Student: How does a nanobody grip a surface where aromatic and aliphatic side chains lie among glutamates and a lysine? It has to cover the greasy parts without stranding charges away from water. The target is a bacterial cupin type-2 domain-containing protein.

Target sequence: MPTESTDDYDHLYVTEERRTLAEAPGLRVRILGLSQSQNVPWHTHSEITDTFFCMEGPMEIHMLEPKEAVLLQPGGSYSVEPQRPHFVQGETGGACRFMVVQGVGTYDYLPLKP

Starting nanobody: QVQLQESGGGLVQAGGSLRLSCAASERIDGVYYVGWFRQAPGREREFLAQIAGLSGKTYYAESVKDRTTISRDNAKNTVYLEMNNLNADDTGIYFCAAALPGARDRPEDYGYWGQGTQVTVSS

Modelled complex:
Amino acid sequence: MPTESTDDYDHLYVTEERRTLAEAPGLRVRILGLSQSQNVPWHTHSEITDTFFCMEGPMEIHMLEPKEAVLLQPGGSYSVEPQRPHFVQGETGGACRFMVVQGVGTYDYLPLKP
Amino acid sequence: QVQLQESGGGLVQAGGSLRLSCAASERIDGVYYVGWFRQAPGREREFLAQIAGLSGKTYYAESVKDRTTISRDNAKNTVYLEMNNLNADDTGIYFCAAALPGARDRPEDYGYWGQGTQVTVSS
Repeated sequence: MPTESTDDYDHLYVTEERRTLAEAPGLRVRILGLSQSQNVPWHTHSEITDTFFCMEGPMEIHMLEPKEAVLLQPGGSYSVEPQRPHFVQGETGGACRFMVVQGVGTYDYLPLKP
Repeated sequence: QVQLQESGGGLVQAGGSLRLSCAASERIDGVYYVGWFRQAPGREREFLAQIAGLSGKTYYAESVKDRTTISRDNAKNTVYLEMNNLNADDTGIYFCAAALPGARDRPEDYGYWGQGTQVTVSS
């Protein structure tokens, strides 16, 4: 039977660093590093909340429903609720590094073209 | 959805300058990137410049960057394009366009377009 792994979606976008710090059923903690011009493309999650902690930045989180954009400095955090479209990059497409806590719920990554 | 309206086109003498305006129906200092493009007769739309909504950072096509400025007035929800030292090759329809982040210089990545304003450079 097919099993959905948290790694099933990693091929959908390119990162400079992608490191899983901890994982359990319904919860995953990762470090992502984005180089210049890399991003996490527009997507949603059906069940989980993404909680971002900026480690090196600044970083930007752009959201829809409603439209909202936030800039996080190192040490800042922000949570995106399930089903809310979002896009992540370093400030204006520059480099950034962040921790993301993903849960609680079944992980998916649902790309969209807004 | 954002609506865009260009103004400021017309007839300009060679060596002169243009200043175009793009009025937006929504905030331009948030999620939207706003770009300027132009289309000469018989040619594809050409990227000129882009301004990021959140940061205000600008990006220019290499071919025009030495004589072109994109700017904005957030209070008026208006983006501007200034271009100096015009020549006949600058004749065309100038469009402003808006996109969500991820777009840069490809017209197909922009989802919202103005009607365009004609600029004609006379010798």

Tutor: We can take the variants in turn, each built on and compared with the incumbent, the best design so far. The structures and binding effects here are all computed, not measured. Numbering runs sequentially along each chain, not by an antibody scheme.

Student: What does Y33F/A52L/R104P do to the binder? Y33 in CDR1 hydrogen-bonds to target Q89, while A52 in CDR2 and R104 in CDR3 graze target T92.

Tutor: Predicted binding is greatly reduced, and no reliable complex emerges. A bulkier residue at 52 or a stiffer backbone at 104 might disturb the loops, but the three effects cannot be separated.

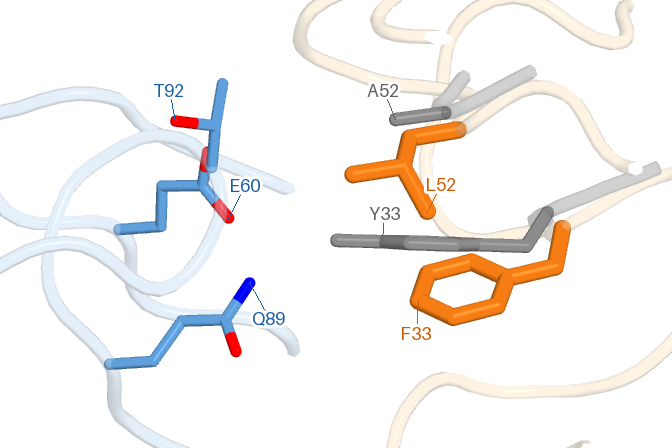
Binder Y33F/A52L near target E60, Q89 and T92, with old side chains in gray, new ones in orange and target residues in blue. These views use one predicted model apiece and draw its polar contacts as dashes; a bond that most other predictions lack is treated as absent in the text.

Student: Binder Y32 in CDR1 rests against target K67. What about Y32R?

Tutor: Predicted affinity falls sharply. The binder's placement becomes uncertain, but a plausible reading is that a ring can lie along the lysine's carbon chain, whereas arginine brings like charges together.

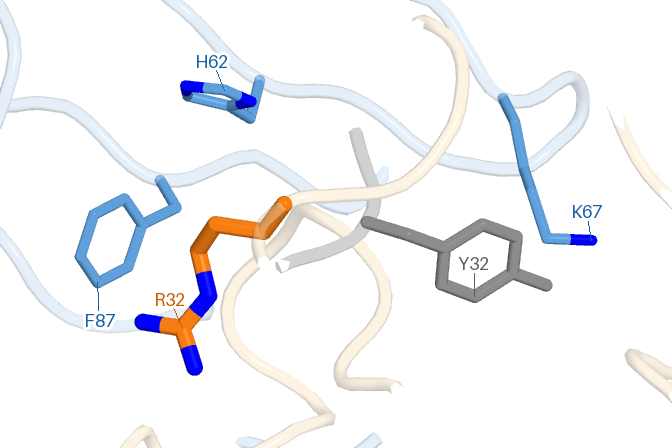
Binder Y32R laid onto the incumbent's pose, with target H62, K67 and F87.

Student: And P101L? This CDR3 proline contacts target W42, H62 and F87, and its backbone hydrogen-bonds to W42.

Tutor: That is expected to hurt, and it leaves no dependable pose. Proline probably both fits against these rings and holds the backbone in position, a combination that flexible leucine cannot offer.

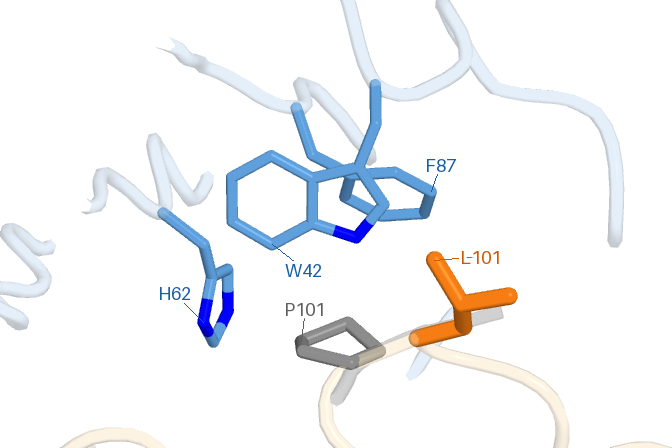
Binder P101L beside target W42, H62 and F87.

Student: Y32F/L54Y/S55G alters the ring by target K67 and two CDR2 residues. Binder L54 lies against target E60, H62, A69, V70 and L71, while S55 skims target E60 and T92. How does it fare?

Tutor: It underperforms badly in silico, with no trustworthy arrangement of the partners. Tyrosine may be too large for leucine's place, and glycine may loosen the loop, though no single substitution can be blamed.

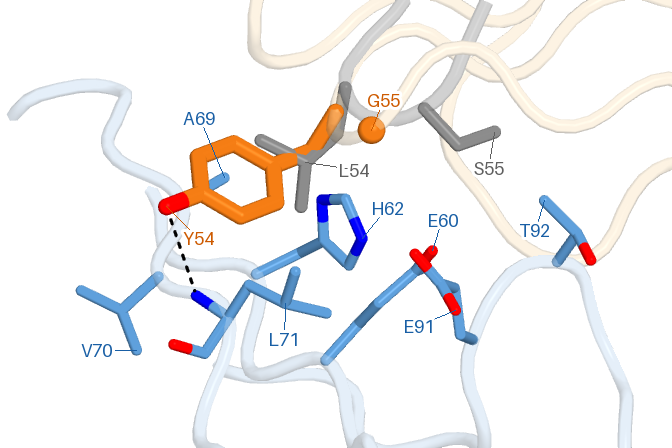
Binder L54Y/S55G with target E60, H62, A69, V70, L71, E91 and T92.

Student: What if Y32H puts a different ring beside target K67?

Tutor: It is predicted to be very harmful. There are no reliable new contacts to inspect, but histidine is smaller and more polar than tyrosine and may cover the lysine's carbon chain poorly.

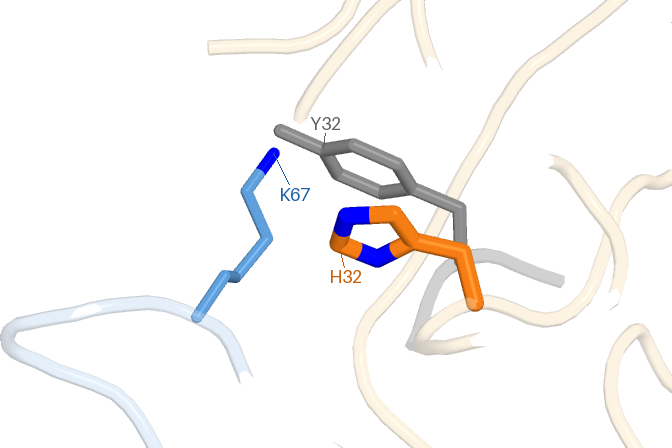
Binder Y32H next to target K67.

Student: Binder G30 in CDR1 only just reaches target H62 and A69. What comes of G30W?

Tutor: Predicted affinity drops steeply, and the docking is unresolved. There may be no room for an indole, or the loop may need a backbone shape that glycine adopts most easily.

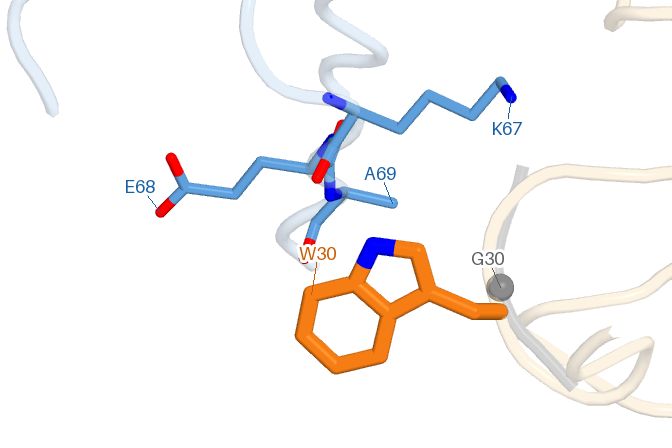
Binder G30W with target K67, E68 and A69.

Student: How about S55P, at the serine lightly touching target E60 and T92?

Tutor: It is expected to hurt a great deal, and no clear binding mode remains. Such faint contacts hardly explain the loss. Proline removes a backbone NH and restricts rotation, which could distort CDR2 beside binder L54.

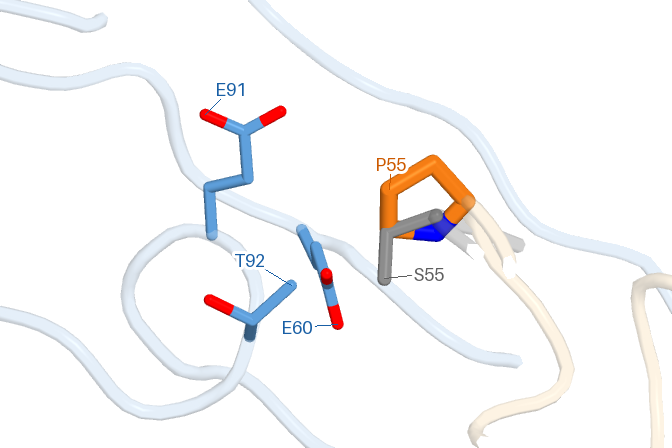
Binder S55P near target E60, E91 and T92.

Student: L54H/G102W/R104Q changes the leucine on the target's strands, along with G102 and R104, which brush target F87 and T92 respectively. What happens?

Tutor: Predicted binding is much reduced, without a credible complex. A polar ring at 54 or added bulk beside binder P101 could be responsible, and a contribution from position 104 cannot be excluded.

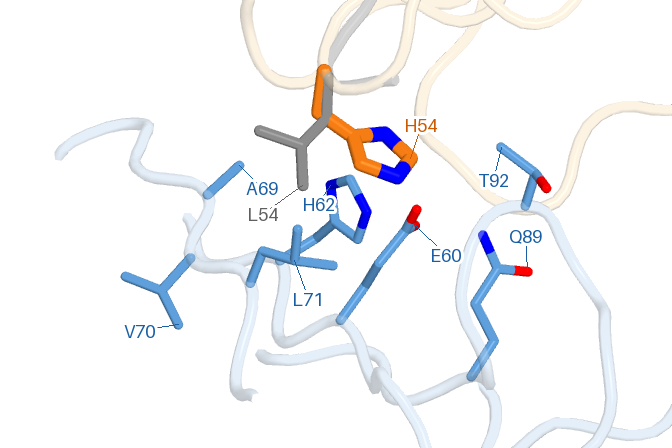
Binder L54H overlaid on the incumbent's pose, with target E60, H62, A69, V70, L71, Q89 and T92.

Student: And L54F alone, where leucine meets target E60, H62 and A69 through L71?

Tutor: This variant underperforms in silico, and its position on the target is uncertain. Phenylalanine is still hydrophobic, so shape probably matters: a flat ring may fit these strands less well than a branched chain.

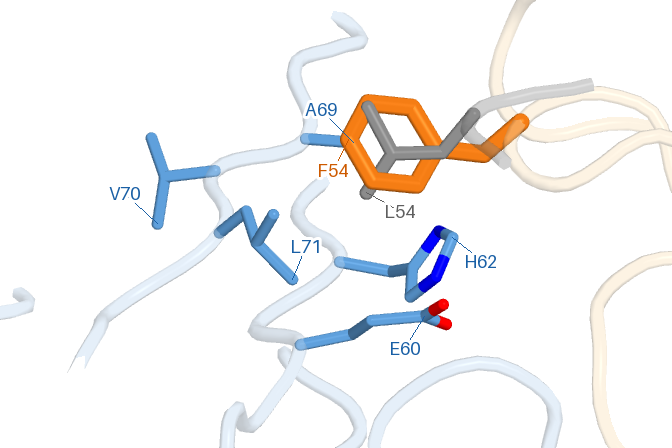
Binder L54F with target E60, H62, A69, V70 and L71.

Student: What does Y33D do, replacing the tyrosine that hydrogen-bonds to target Q89?

Tutor: Predicted affinity falls a long way. With no settled pose, the contacts do not reveal why. One possibility is that a carboxylate is unwelcome near acidic target residues such as E60.

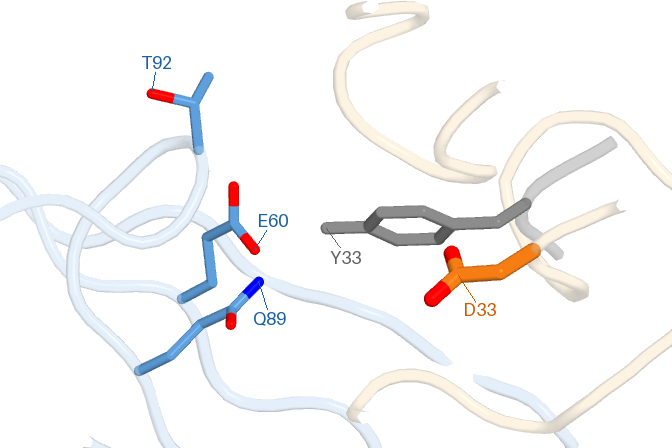
Binder Y33D near target E60, Q89 and T92.

Student: Consider Y32W/L54H/S55T. It changes the ring against target K67, the leucine on the strands, and the serine at the edge of target E60 and T92.

Tutor: The combination is predicted to be strongly harmful, and the binder cannot be placed reliably. A larger ring at 32 or a polar one at 54 might spoil the fit, but this says little about any substitution individually.

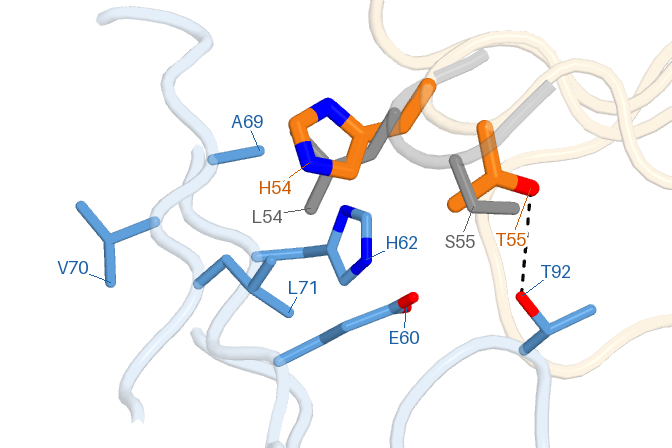
Binder L54H/S55T with target E60, H62, A69, V70, L71 and T92.

Student: What about L54E, given that the leucine's target neighbours include E60, H62 and L71?

Tutor: Predicted binding is severely reduced, leaving no convincing pose. Glutamate would probably lose water against the nonpolar part of this patch while also facing repulsion from target E60.

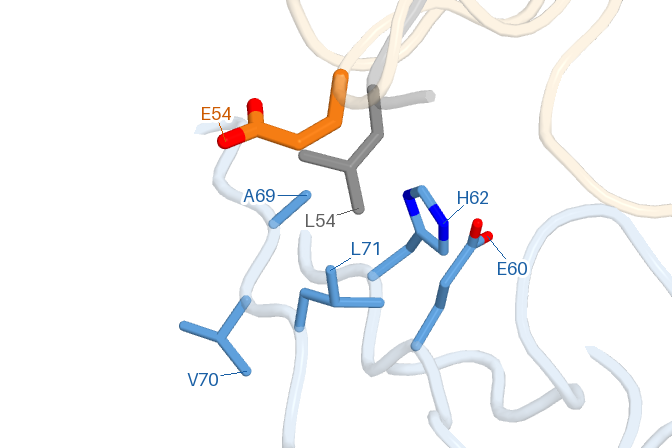
Binder L54E among target E60, H62, A69, V70 and L71.

Student: Binder V31 in CDR1 sits against target K67, E68 and A69. How does V31E do?

Tutor: It underperforms by a wide margin in silico. No dependable structure supports a salt bridge with target K67. Losing valine's compact nonpolar surface and approaching target E68 may outweigh any attraction to the lysine.

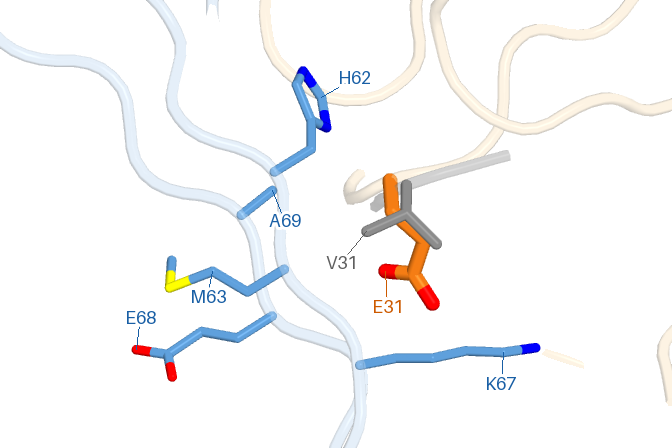
Binder V31E with target H62, M63, K67, E68 and A69.

Student: In CDR3, binder L100 contacts target W42, L64 and P114. What follows from L100V?

Tutor: Predicted affinity falls, and the geometry of the complex becomes doubtful. Valine is a carbon shorter and may not reach across this hydrophobic patch.

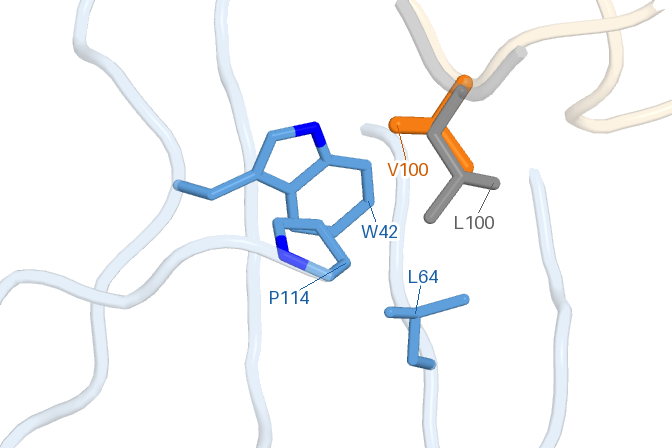
Binder L100V beside target W42, L64 and P114.

Student: S55R/L100F/R104S changes that same leucine, plus two residues with glancing contacts, S55 at target E60 and T92, and R104 at T92. What is the result?

Tutor: Predicted binding is reduced, so the starting design remains the incumbent. Binder R55 forms a salt bridge with target E91, F100 meets target W42, L64, K67 and P114, and S104 has no lasting partner. Binder Y32 gains a hydrogen bond to target K67, and binder Y59 reaches target T92. However, binder V31 loses target E68, and binder L54 loses target E60 and H62. The new interactions may come at the price of shifting established packing.

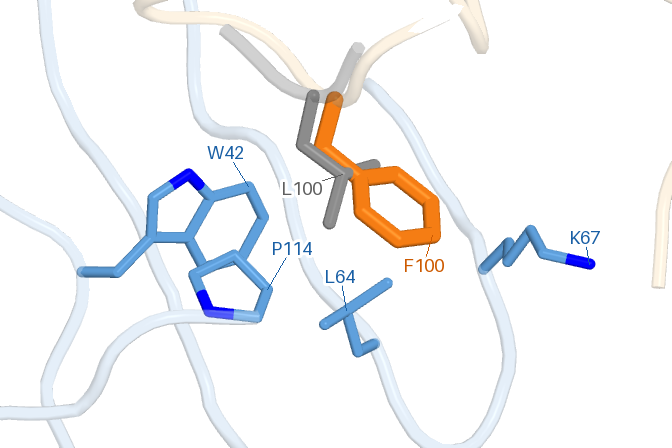
Binder L100F, from S55R/L100F/R104S, with target W42, L64, K67 and P114.

Student: And L54D/K57L/G102L? Besides the leucine on the strands, it replaces K57 in CDR2, which leans on target T92, and G102, which grazes target F87.

Tutor: It is expected to hurt greatly and yields no well-defined complex. Aspartate near target E60 could pose the same problem as glutamate, although the other two substitutions may contribute.

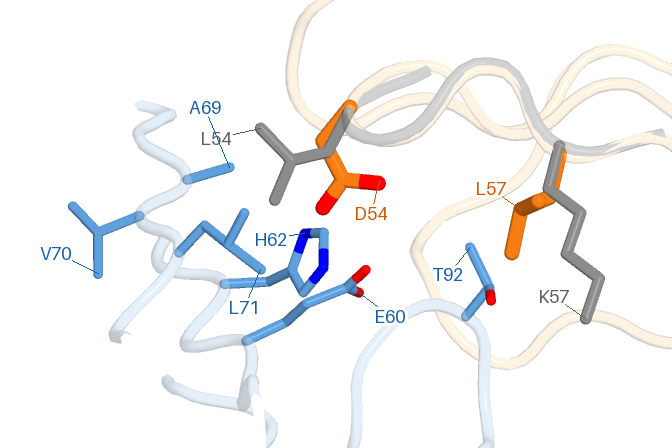
Binder L54D/K57L superimposed on the incumbent's pose, with target E60, H62, A69, V70, L71 and T92.

Student: What does L100F do by itself, where leucine touches target W42, L64 and P114?

Tutor: Predicted binding is greatly improved, and this becomes the incumbent. F100 keeps those partners and adds target K67, while binder K57 gains a hydrogen bond to the backbone of target T92. The larger ring probably fills the patch more completely, consistent with valine doing worse than leucine. The comparison also implies that S55R/R104S masks this benefit in the earlier triple, though it does not show which of the pair is responsible.

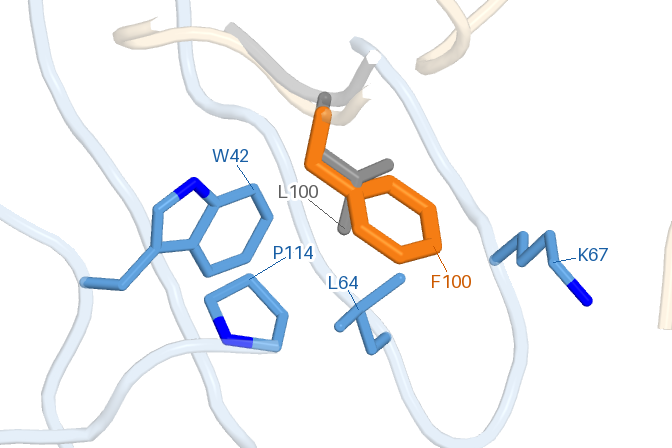
Binder L100F alone, with target W42, L64, K67 and P114.

Student: With F100 carried forward, what about Y33R/S55T/D109S? Y33 hydrogen-bonds to target Q89, S55 now rests on target T92, and D109 in CDR3 has marginal contact with target K113.

Tutor: Predicted affinity rises, and all three substitutions join the incumbent. T55 stays against target T92, neither R33 nor S109 keeps a steady target contact, and binder K57 loses its hydrogen bond to T92. These contacts do not explain the gain. Adding arginine and removing aspartate might suit an acidic target, or threonine's methyl might improve packing, but none is tested alone. The bond to target Q89 appears dispensable in this setting.

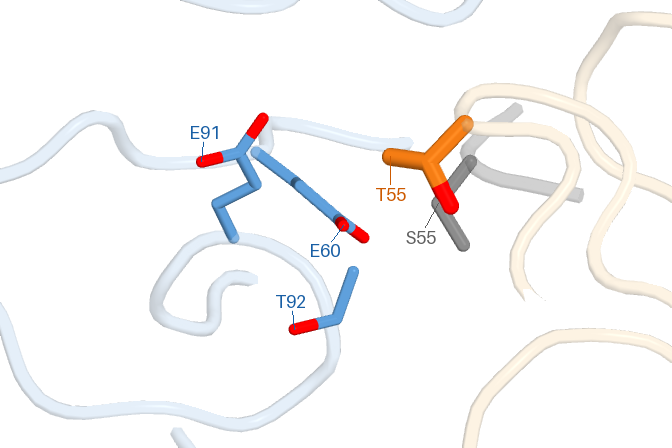
Binder S55T near target E60, E91 and T92.

Student: From that incumbent, what does Y32D/T55V/F100V do? Y32 contacts target K67, T55 contacts target T92, and F100 spans target W42, L64, K67 and P114.

Tutor: It underperforms heavily in silico, with no reliable pose, so the incumbent stands. Removing both rings around target K67 probably sacrifices packing that an aspartate cannot replace. That agrees with the single substitutions at 32 and 100, while the effect of T55V remains unknown.

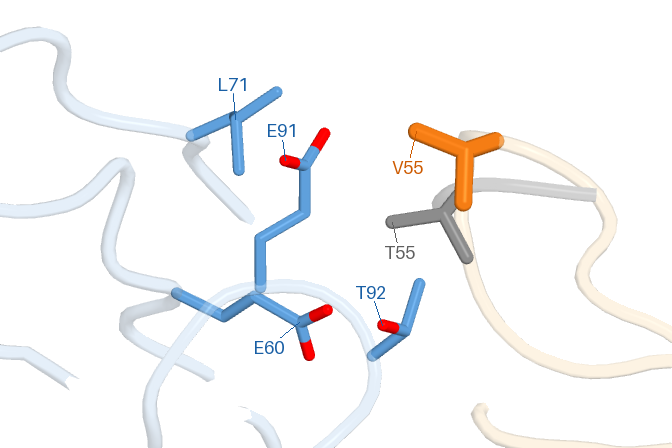
Binder T55V laid onto the incumbent's pose, with target E60, L71, E91 and T92.

Student: Which design is best overall?

Tutor: The one carrying Y33R/S55T/L100F/D109S. Its predicted binding is greatly improved over the start, and its interface is modelled with confidence.

Final sequence: QVQLQESGGGLVQAGGSLRLSCAASERIDGVYRVGWFRQAPGREREFLAQIAGLTGKTYYAESVKDRTTISRDNAKNTVYLEMNNLNADDTGIYFCAAAFPGARDRPESYGYWGQGTQVTVSS

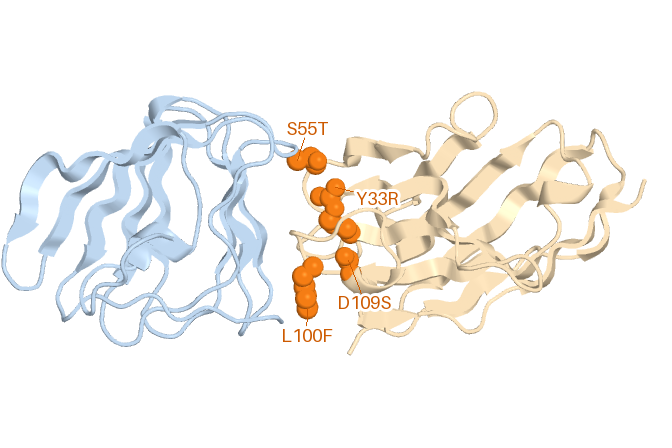
The whole final complex, with the target in pale blue, the binder in pale orange and side chains that differ from the start as orange spheres.

Student: So what does this target want from a binder?

Tutor: The predictions favor closely fitted hydrophobic contacts from all three loops. In CDR3, phenylalanine at 100 covers target W42, L64, K67 and P114, and is the only gain traced to a single substitution. Proline at 101 sits against target W42, H62 and F87 and supplies a backbone hydrogen bond.

In CDR2, they favor leucine at 54 across the target's strands, with a small residue such as threonine at 55 and lysine at 57 beside target T92. In CDR1, valine at 31 and tyrosine at 32 lie against target K67, which also forms a salt bridge with binder E26, a position never varied. Binder R33, T55 and S109 are supported only as a group.

The predictions argue against acids at binder positions 31, 33 and 54, rings at 54, and arginine or histidine at 32. They also disfavor tryptophan at 30, proline at 55, valine at 100 and leucine at 101. Above all, they favor fuller coverage of the patch around target W42 while the packing of binder L54 stays intact.